# Swapping residues in a minibinder against a carboxymuconolactone decarboxylase-like protein

The target was a bacterial carboxymuconolactone decarboxylase-like domain-containing protein.

Target sequence: MAVDKDAELQRVTNLRGFRYGLHDFLAEVDPDFLKAVNDTVESQYINTQVLDRKTKELAIIVACISQVDLASHLQIHIHAAVQAGATGEEILSMINLVGDWIGHVARIRALEAWRIYFRPDLPTIDRVIELRESE

Starting binder: GVLREYLQPRDLILNIFGEEYAEEFDELFEEVMEIVEENGYDEEEALKEYRKQAYEFMKYVRKENQ

Backbone model:
């Protein structure tokens, strides 16, 4: 009674609105766990409605910022928060607030993820600027 | 430089929006580099042109996937 991995991959998109490399990886190496992940998402993220989806995604962003996370994982949840109605301003305000509690290094990383998504017209944060007067 | 700043949003586009949009972004980058070469832009001018185009591309992709 094997898990239908193609169905569970489609289920990821139906539940989340996106698919992450983790899901494709699990479909190949542990489709039973992919199903378990989808069951948990359906239970806690979709069906449990004490917190709305926007609030849930903002909380997940805080969790991503607070740990050494994959850059793309934080970025996916920024996107998911936007899909749930969060604004760039709200996410930026949250990053700045949370940074006071978690640490400035984590805040800088989150600000770069925010910049790439909302304001790629601004220069990368990860650069050193020297301002020199002419001799 | 320009290559590094191109790769950051490219990775995001691929991961969130998929290969087709990432390929569209690659075409945009090539077009920007042609403009840079044709106009003799220095690195600062090239970055400004690229960043402008990347911003418009991200707005387009987000709108397409709302």

Every structure and binding effect described here was predicted by computation, and none was measured at the bench.

## Arg62Ile

The first mutant changed Arg62, in the binder's third helix, which lay against the target's Tyr117 and hydrogen-bonded to its backbone. Computed binding stayed about level, so the starting design remained the parent, the best design so far. Isoleucine still touched Tyr117, suggesting that the lost hydrogen bond had been dispensable.

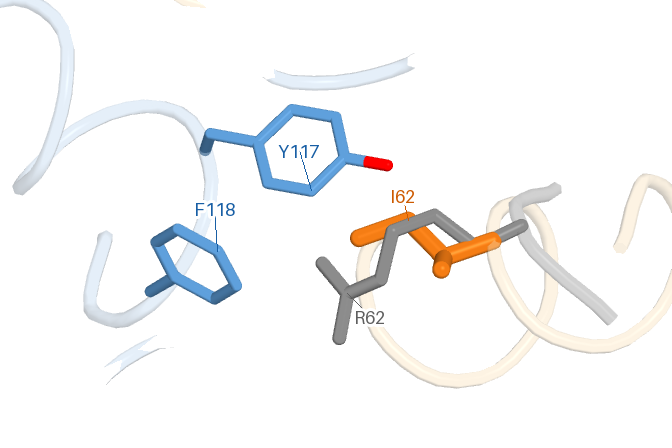
Arg62Ile beside target Tyr117 and Phe118, with the old side chain gray, the new one orange and target residues blue. Dashes in these pictures mark polar contacts in a single prediction; the description keeps to bonds found in a majority of the models.

## Arg4Tyr + Arg62Ile

The same swap was paired with one at Arg4, in the first helix, which formed a salt bridge with target Asp126 and bonded to its backbone. This mutant was predicted to bind more tightly and became the parent.

Tyr4 rested against target Thr124 and Asp126, hydrogen-bonding to the latter, while binder Glu5 gained a bond to the Thr124 backbone. Since Arg62Ile alone had been neutral, the tyrosine probably made the difference, offering this loop both a broad ring and a polar tip.

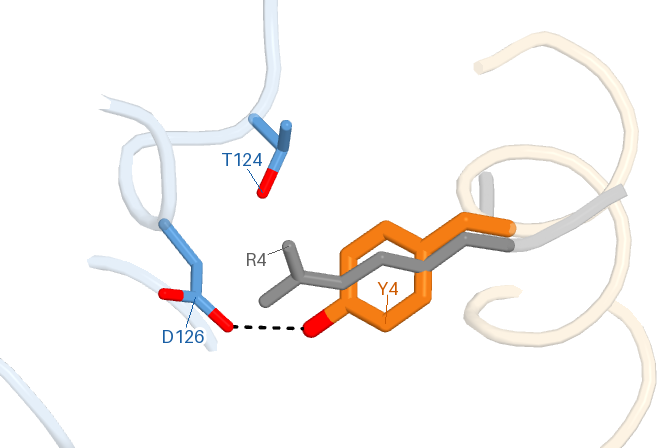
Arg4Tyr with target Thr124 and Asp126.

## Arg51Pro

Proline replaced Arg51, a third-helix residue that touched the target's Asp121 and Pro123 and lay near its like-charged Arg127. Computed binding went down, and the swap was dropped. The mutant could not be placed reliably on the target. Losing arginine's loop contacts may have mattered, and proline also tends to disrupt helices.

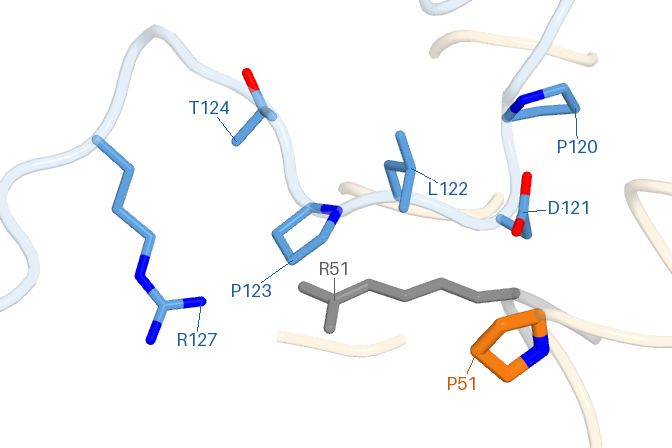
Arg51Pro with target Pro120 through Thr124, and Arg127.

## Pro9Met + Ala54Trp + Ile62Trp

This mutant enlarged Pro9 in the first helix and Ala54 and Ile62 in the third, which touched target Ile116, Pro120 and Tyr117, respectively. The predicted loss was large, and the parent stayed. No dependable bound arrangement emerged. The added bulk may have crowded the interface, but no single swap could be blamed.

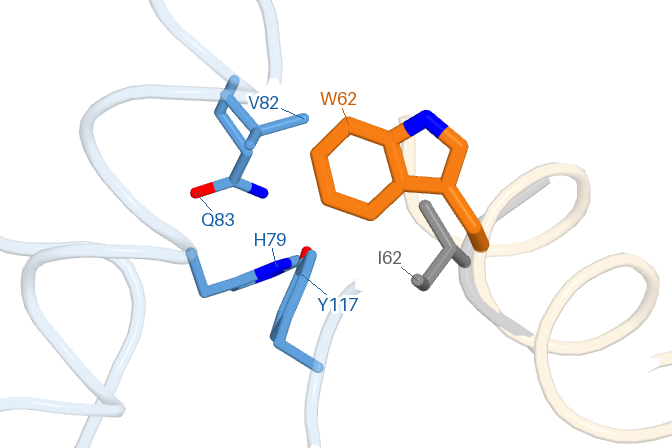
Ile62Trp, with the mutant laid onto the parent's pose, beside target His79, Val82, Gln83 and Tyr117.

## Leu12Ser

Leu12, in the first helix, nestled against target Gln75, Ile116 and Tyr117. With serine there, the binder was predicted to bind more weakly, so leucine stayed. The mutant's position on the target was uncertain, but a polar hydroxyl plausibly suited this largely nonpolar patch poorly.

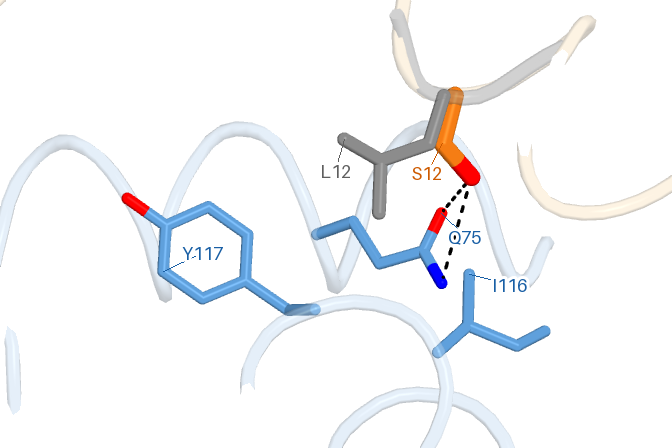
Leu12Ser with target Gln75, Ile116 and Tyr117.

## Gln66Met

At the binder's tail, Gln66 had no lasting contact with the target. Swapping it for methionine raised computed binding and gave a new parent. Met66 reached target Val82, binder Asn15 met target Ser72, and binder Asn65 gained a backbone hydrogen bond to target His79. A flexible, nonpolar side chain against valine probably helped anchor the tail.

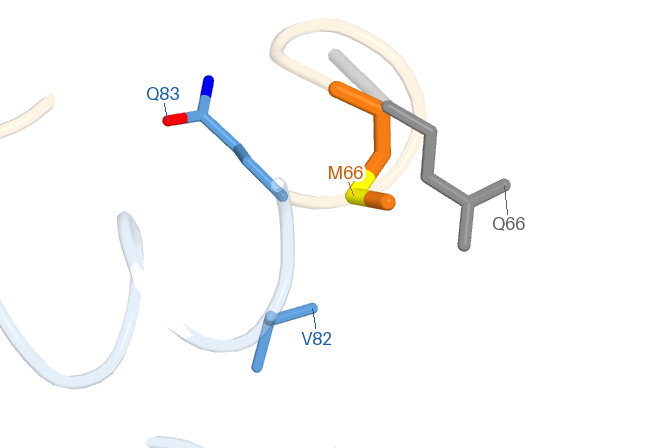
Gln66Met with target Val82 and Gln83.

## Leu28Met

Methionine next replaced Leu28, in the second helix, which did not steadily touch the target. The result was a predicted gain, and the swap was carried forward. Met28 stayed off the interface too, although binder Ala54 regained its contact with target Pro120. The helices may have settled differently, but no direct contact explained the gain.

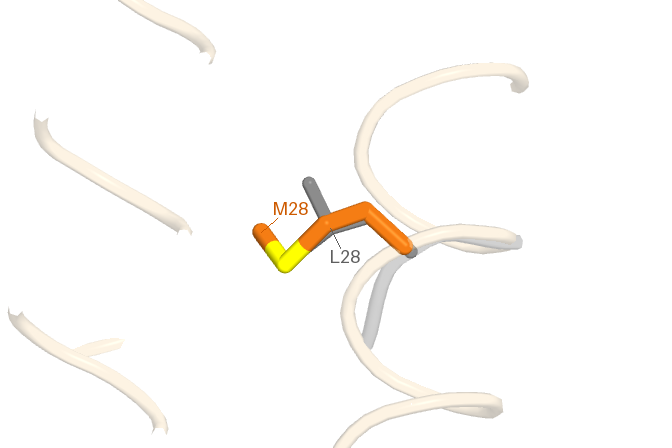
Leu28Met, with no target residue close enough to draw.

## Pro9Val + Glu23Lys + Glu37Lys

Valine replaced Pro9, which touched target Ile116, and lysines replaced two second-helix glutamates that lacked stable target contacts. The mutant was superior by the score, and all three swaps entered the parent.

Val9 still met Ile116, and neither lysine engaged the target. Removing proline might have steadied the first helix, or the charge reversals might have helped from a distance; their effects were not separated.

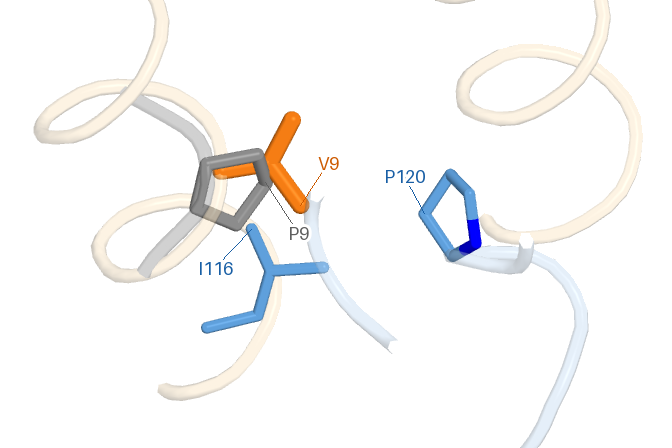
Pro9Val with target Ile116 and Pro120.

## Glu38Ala

Glu38, another second-helix residue without a regular partner on the target, became alanine. Computed binding was essentially unchanged, and the parent was kept. Alanine found no partner either, so this side chain seemed to matter little.

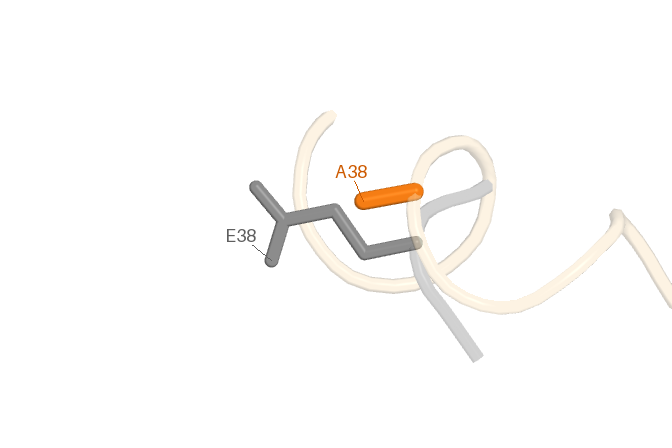
Glu38Ala, with no target residue within drawing range.

## Leu12Ala

This time Leu12, still against target Gln75, Ile116 and Tyr117, was shortened to alanine. The mutant came out about even by the score and was not adopted. Alanine only grazed Gln75 and Ile116. Leucine's bulk was apparently not essential, so serine's earlier loss more likely reflected its polarity or its weaker preference for helices.

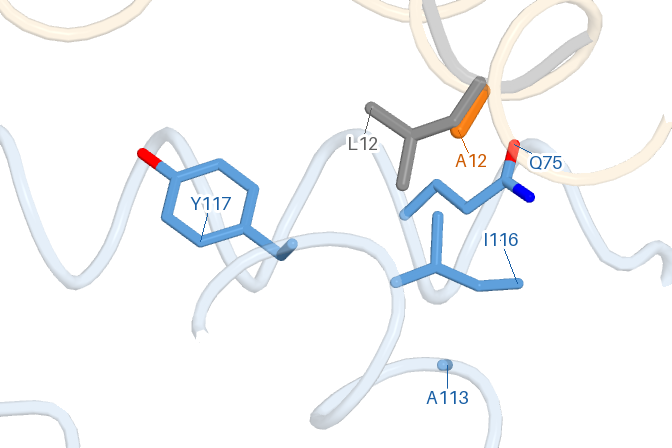
Leu12Ala with target Gln75, Ala113, Ile116 and Tyr117.

## Arg51Trp + Tyr55Ser + Ile62Thr

These swaps ran along the third helix, where Arg51 touched target Asp121 and Pro123, Tyr55 covered target Arg119 through Asp121, and Ile62 met target Tyr117. Computed binding fell sharply, and none was kept.

Trp51 contacted Asp121 through Pro123, Thr62 still met Tyr117, and binder Met66 added target Gln83. However, Ser55 reached only Asp121, and binder Ala54 lost Pro120. Poorer coverage of the loop was a plausible cause, though no swap was tested alone. New contacts clearly did not guarantee a predicted gain.

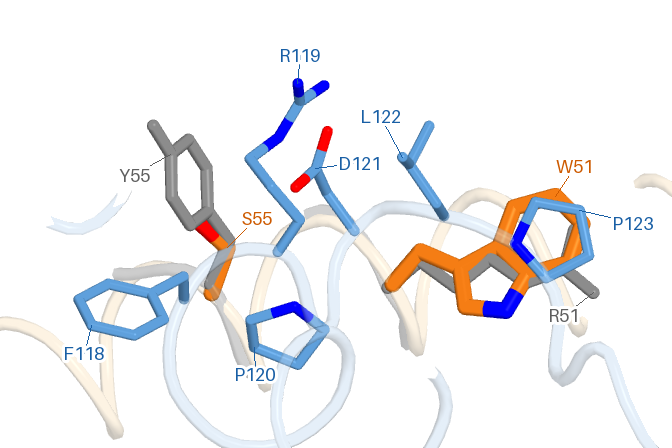
Arg51Trp + Tyr55Ser with target Phe118 through Pro123.

## Arg51Leu

Here Arg51 alone, beside target Asp121 and Pro123, became leucine. The mutant was predicted to bind far more weakly and was set aside. It yielded no trustworthy model of the complex. Because leucine suits helices, helix breaking could hardly explain every loss at this position. More likely, a long, positive side chain suited the neighborhood of acidic Asp121.

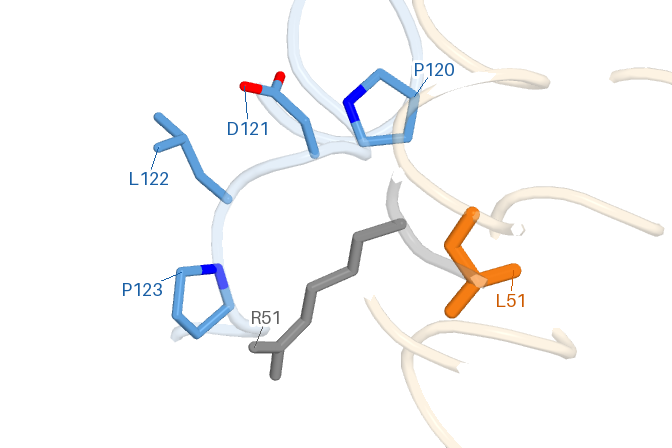
Arg51Leu, with the mutant laid onto the parent's pose, beside target Pro120 through Pro123.

## Leu14Tyr

Tyrosine took the place of Leu14, a first-helix residue with no persistent target contact. Predicted binding hardly moved, and the parent stood. The ring also stayed clear of the target, which probably explained the indifference.

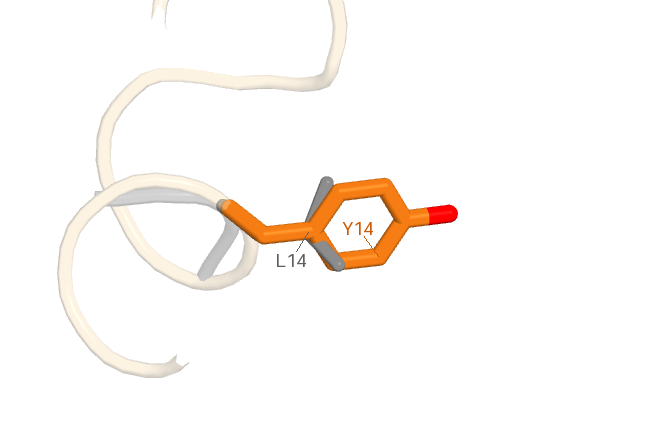
Leu14Tyr, with no target residue near enough to show.

## Gln8Asp + Val9Ala

Two first-helix neighbors changed together. Both touched target Ile116, and Gln8 also hydrogen-bonded to target Glu112, Arg115 and Thr124. The pair of swaps was inferior by the score and was discarded.

Asp8 made a salt bridge with target Arg127 but put negative charge near Glu112. Ala9 merely brushed Ile116, and binder Tyr4 slipped off Thr124. Repulsion, lost hydrogen bonds and thinner packing could each have contributed.

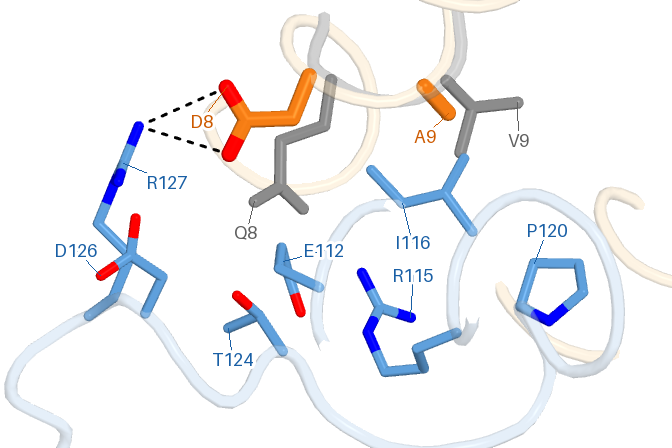
Gln8Asp + Val9Ala with target residues including Glu112, Arg115, Ile116, Thr124 and Arg127.

## Ile16Leu + Tyr55Glu

This mutant altered first-helix Ile16, which sat among target Gln75, Ile76, His79 and Tyr117, and third-helix Tyr55, which lay along target Arg119 through Asp121. A predicted loss left the parent in place.

Leu16 no longer reached His79, and Glu55 touched only Asp121, bringing like charges together. Either the altered branching or the exchange of a ring for an acid could have been responsible.

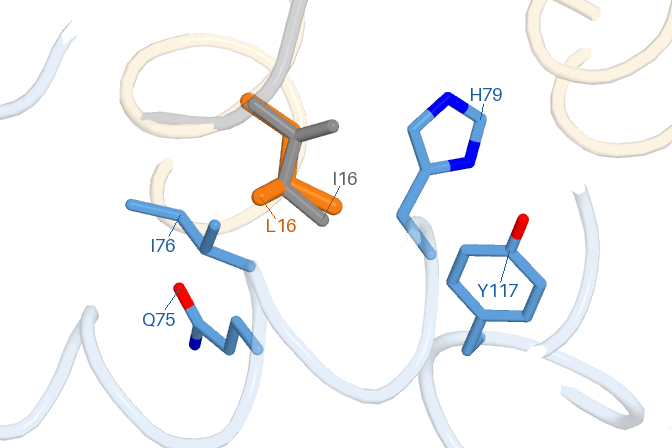
Ile16Leu with target Gln75, Ile76, His79 and Tyr117.

## Ala54Met

Ala54, in the third helix against target Pro120, grew into methionine. Computed binding dropped steeply, so alanine was retained. Met54 still touched Pro120, but binder Val9 lost target Ile116 and binder Met58 lost target Tyr117. The longer side chain probably acted as a wedge, holding the neighboring surfaces apart.

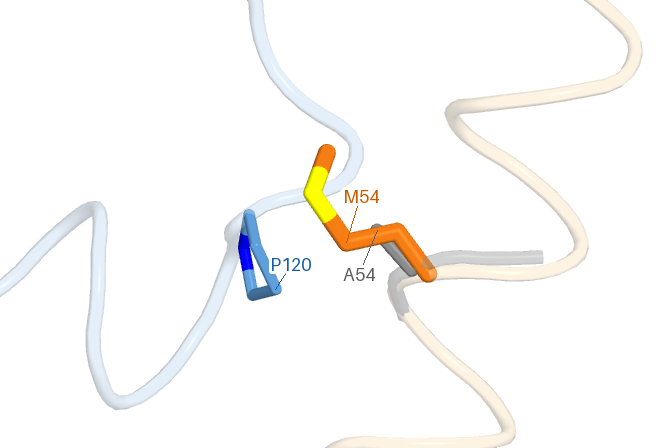
Ala54Met with target Pro120.

## Glu5Leu

Leucine replaced Glu5, in the first helix, which leaned on target Thr124 and hydrogen-bonded to its backbone. This brought a large predicted loss and was not carried forward. Leu5 only skimmed target Arg115 and Thr124, and binder Gln8 lost its own bond to Thr124. A leucine side chain cannot hydrogen-bond, so the swap likely unsettled a small polar network.

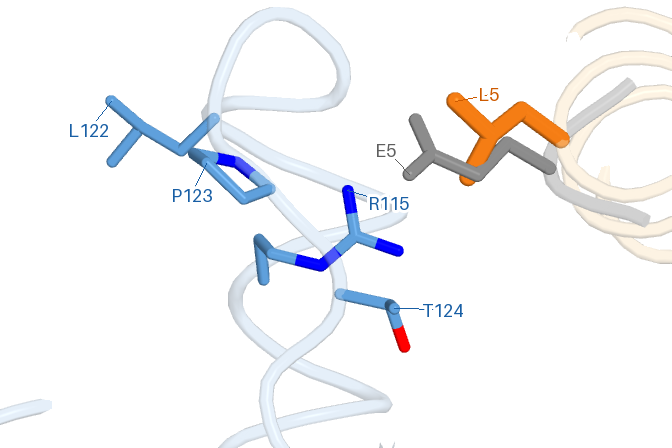
Glu5Leu with target Arg115, Leu122, Pro123 and Thr124.

## Arg4Tyr + Pro9Val + Glu23Lys + Leu28Met + Glu37Lys + Arg62Ile + Gln66Met

The best design overall carried these swaps. It was predicted to bind far more tightly than the start, and its interface was modelled with confidence.

Final binder: GVLYEYLQVRDLILNIFGEEYAKEFDEMFEEVMEIVKENGYDEEEALKEYRKQAYEFMKYVIKENM

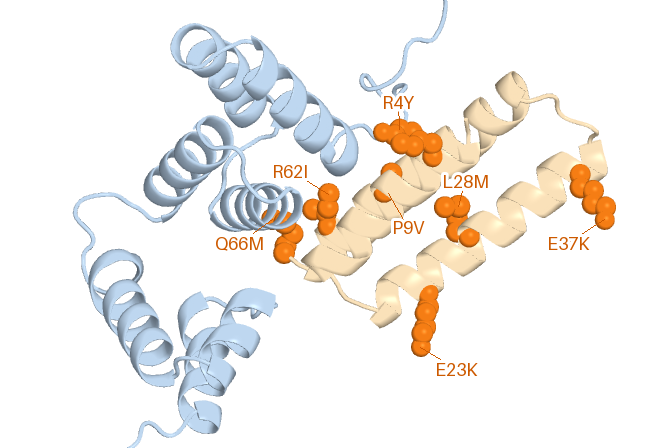
The whole final complex, with the target pale blue, the binder pale orange and side chains that differ from the start as orange spheres.

So what did this target want from a binder? Along the first helix, the predictions favored tyrosine at position 4 against target Thr124, with hydrogen-bonding side chains close by: Glu5 for the Thr124 backbone, and neutral Gln8 for target Glu112, Arg115 and Thr124. Farther along, the binder's nonpolar Val9, Leu12, Ile16 and Phe17 covered the target helices around Gln75, His79, Ile116 and Tyr117. Position 12 tolerated alanine but not serine.

Facing the target loop from Arg119 to Pro123, the predictions favored arginine at binder position 51 and a small residue at 54. They probably also favored tyrosine at 55, although it was only changed alongside other residues. Binder Met58 and either isoleucine or arginine at 62 covered target Tyr117, and methionine at 66 extended the interface to target Val82.

The predictions argued against bulk at binder position 54, leucine in place of Glu5 or Arg51, and proline at 51. Less certainly, they also disfavored acidic side chains next to the target's Glu112 or Asp121.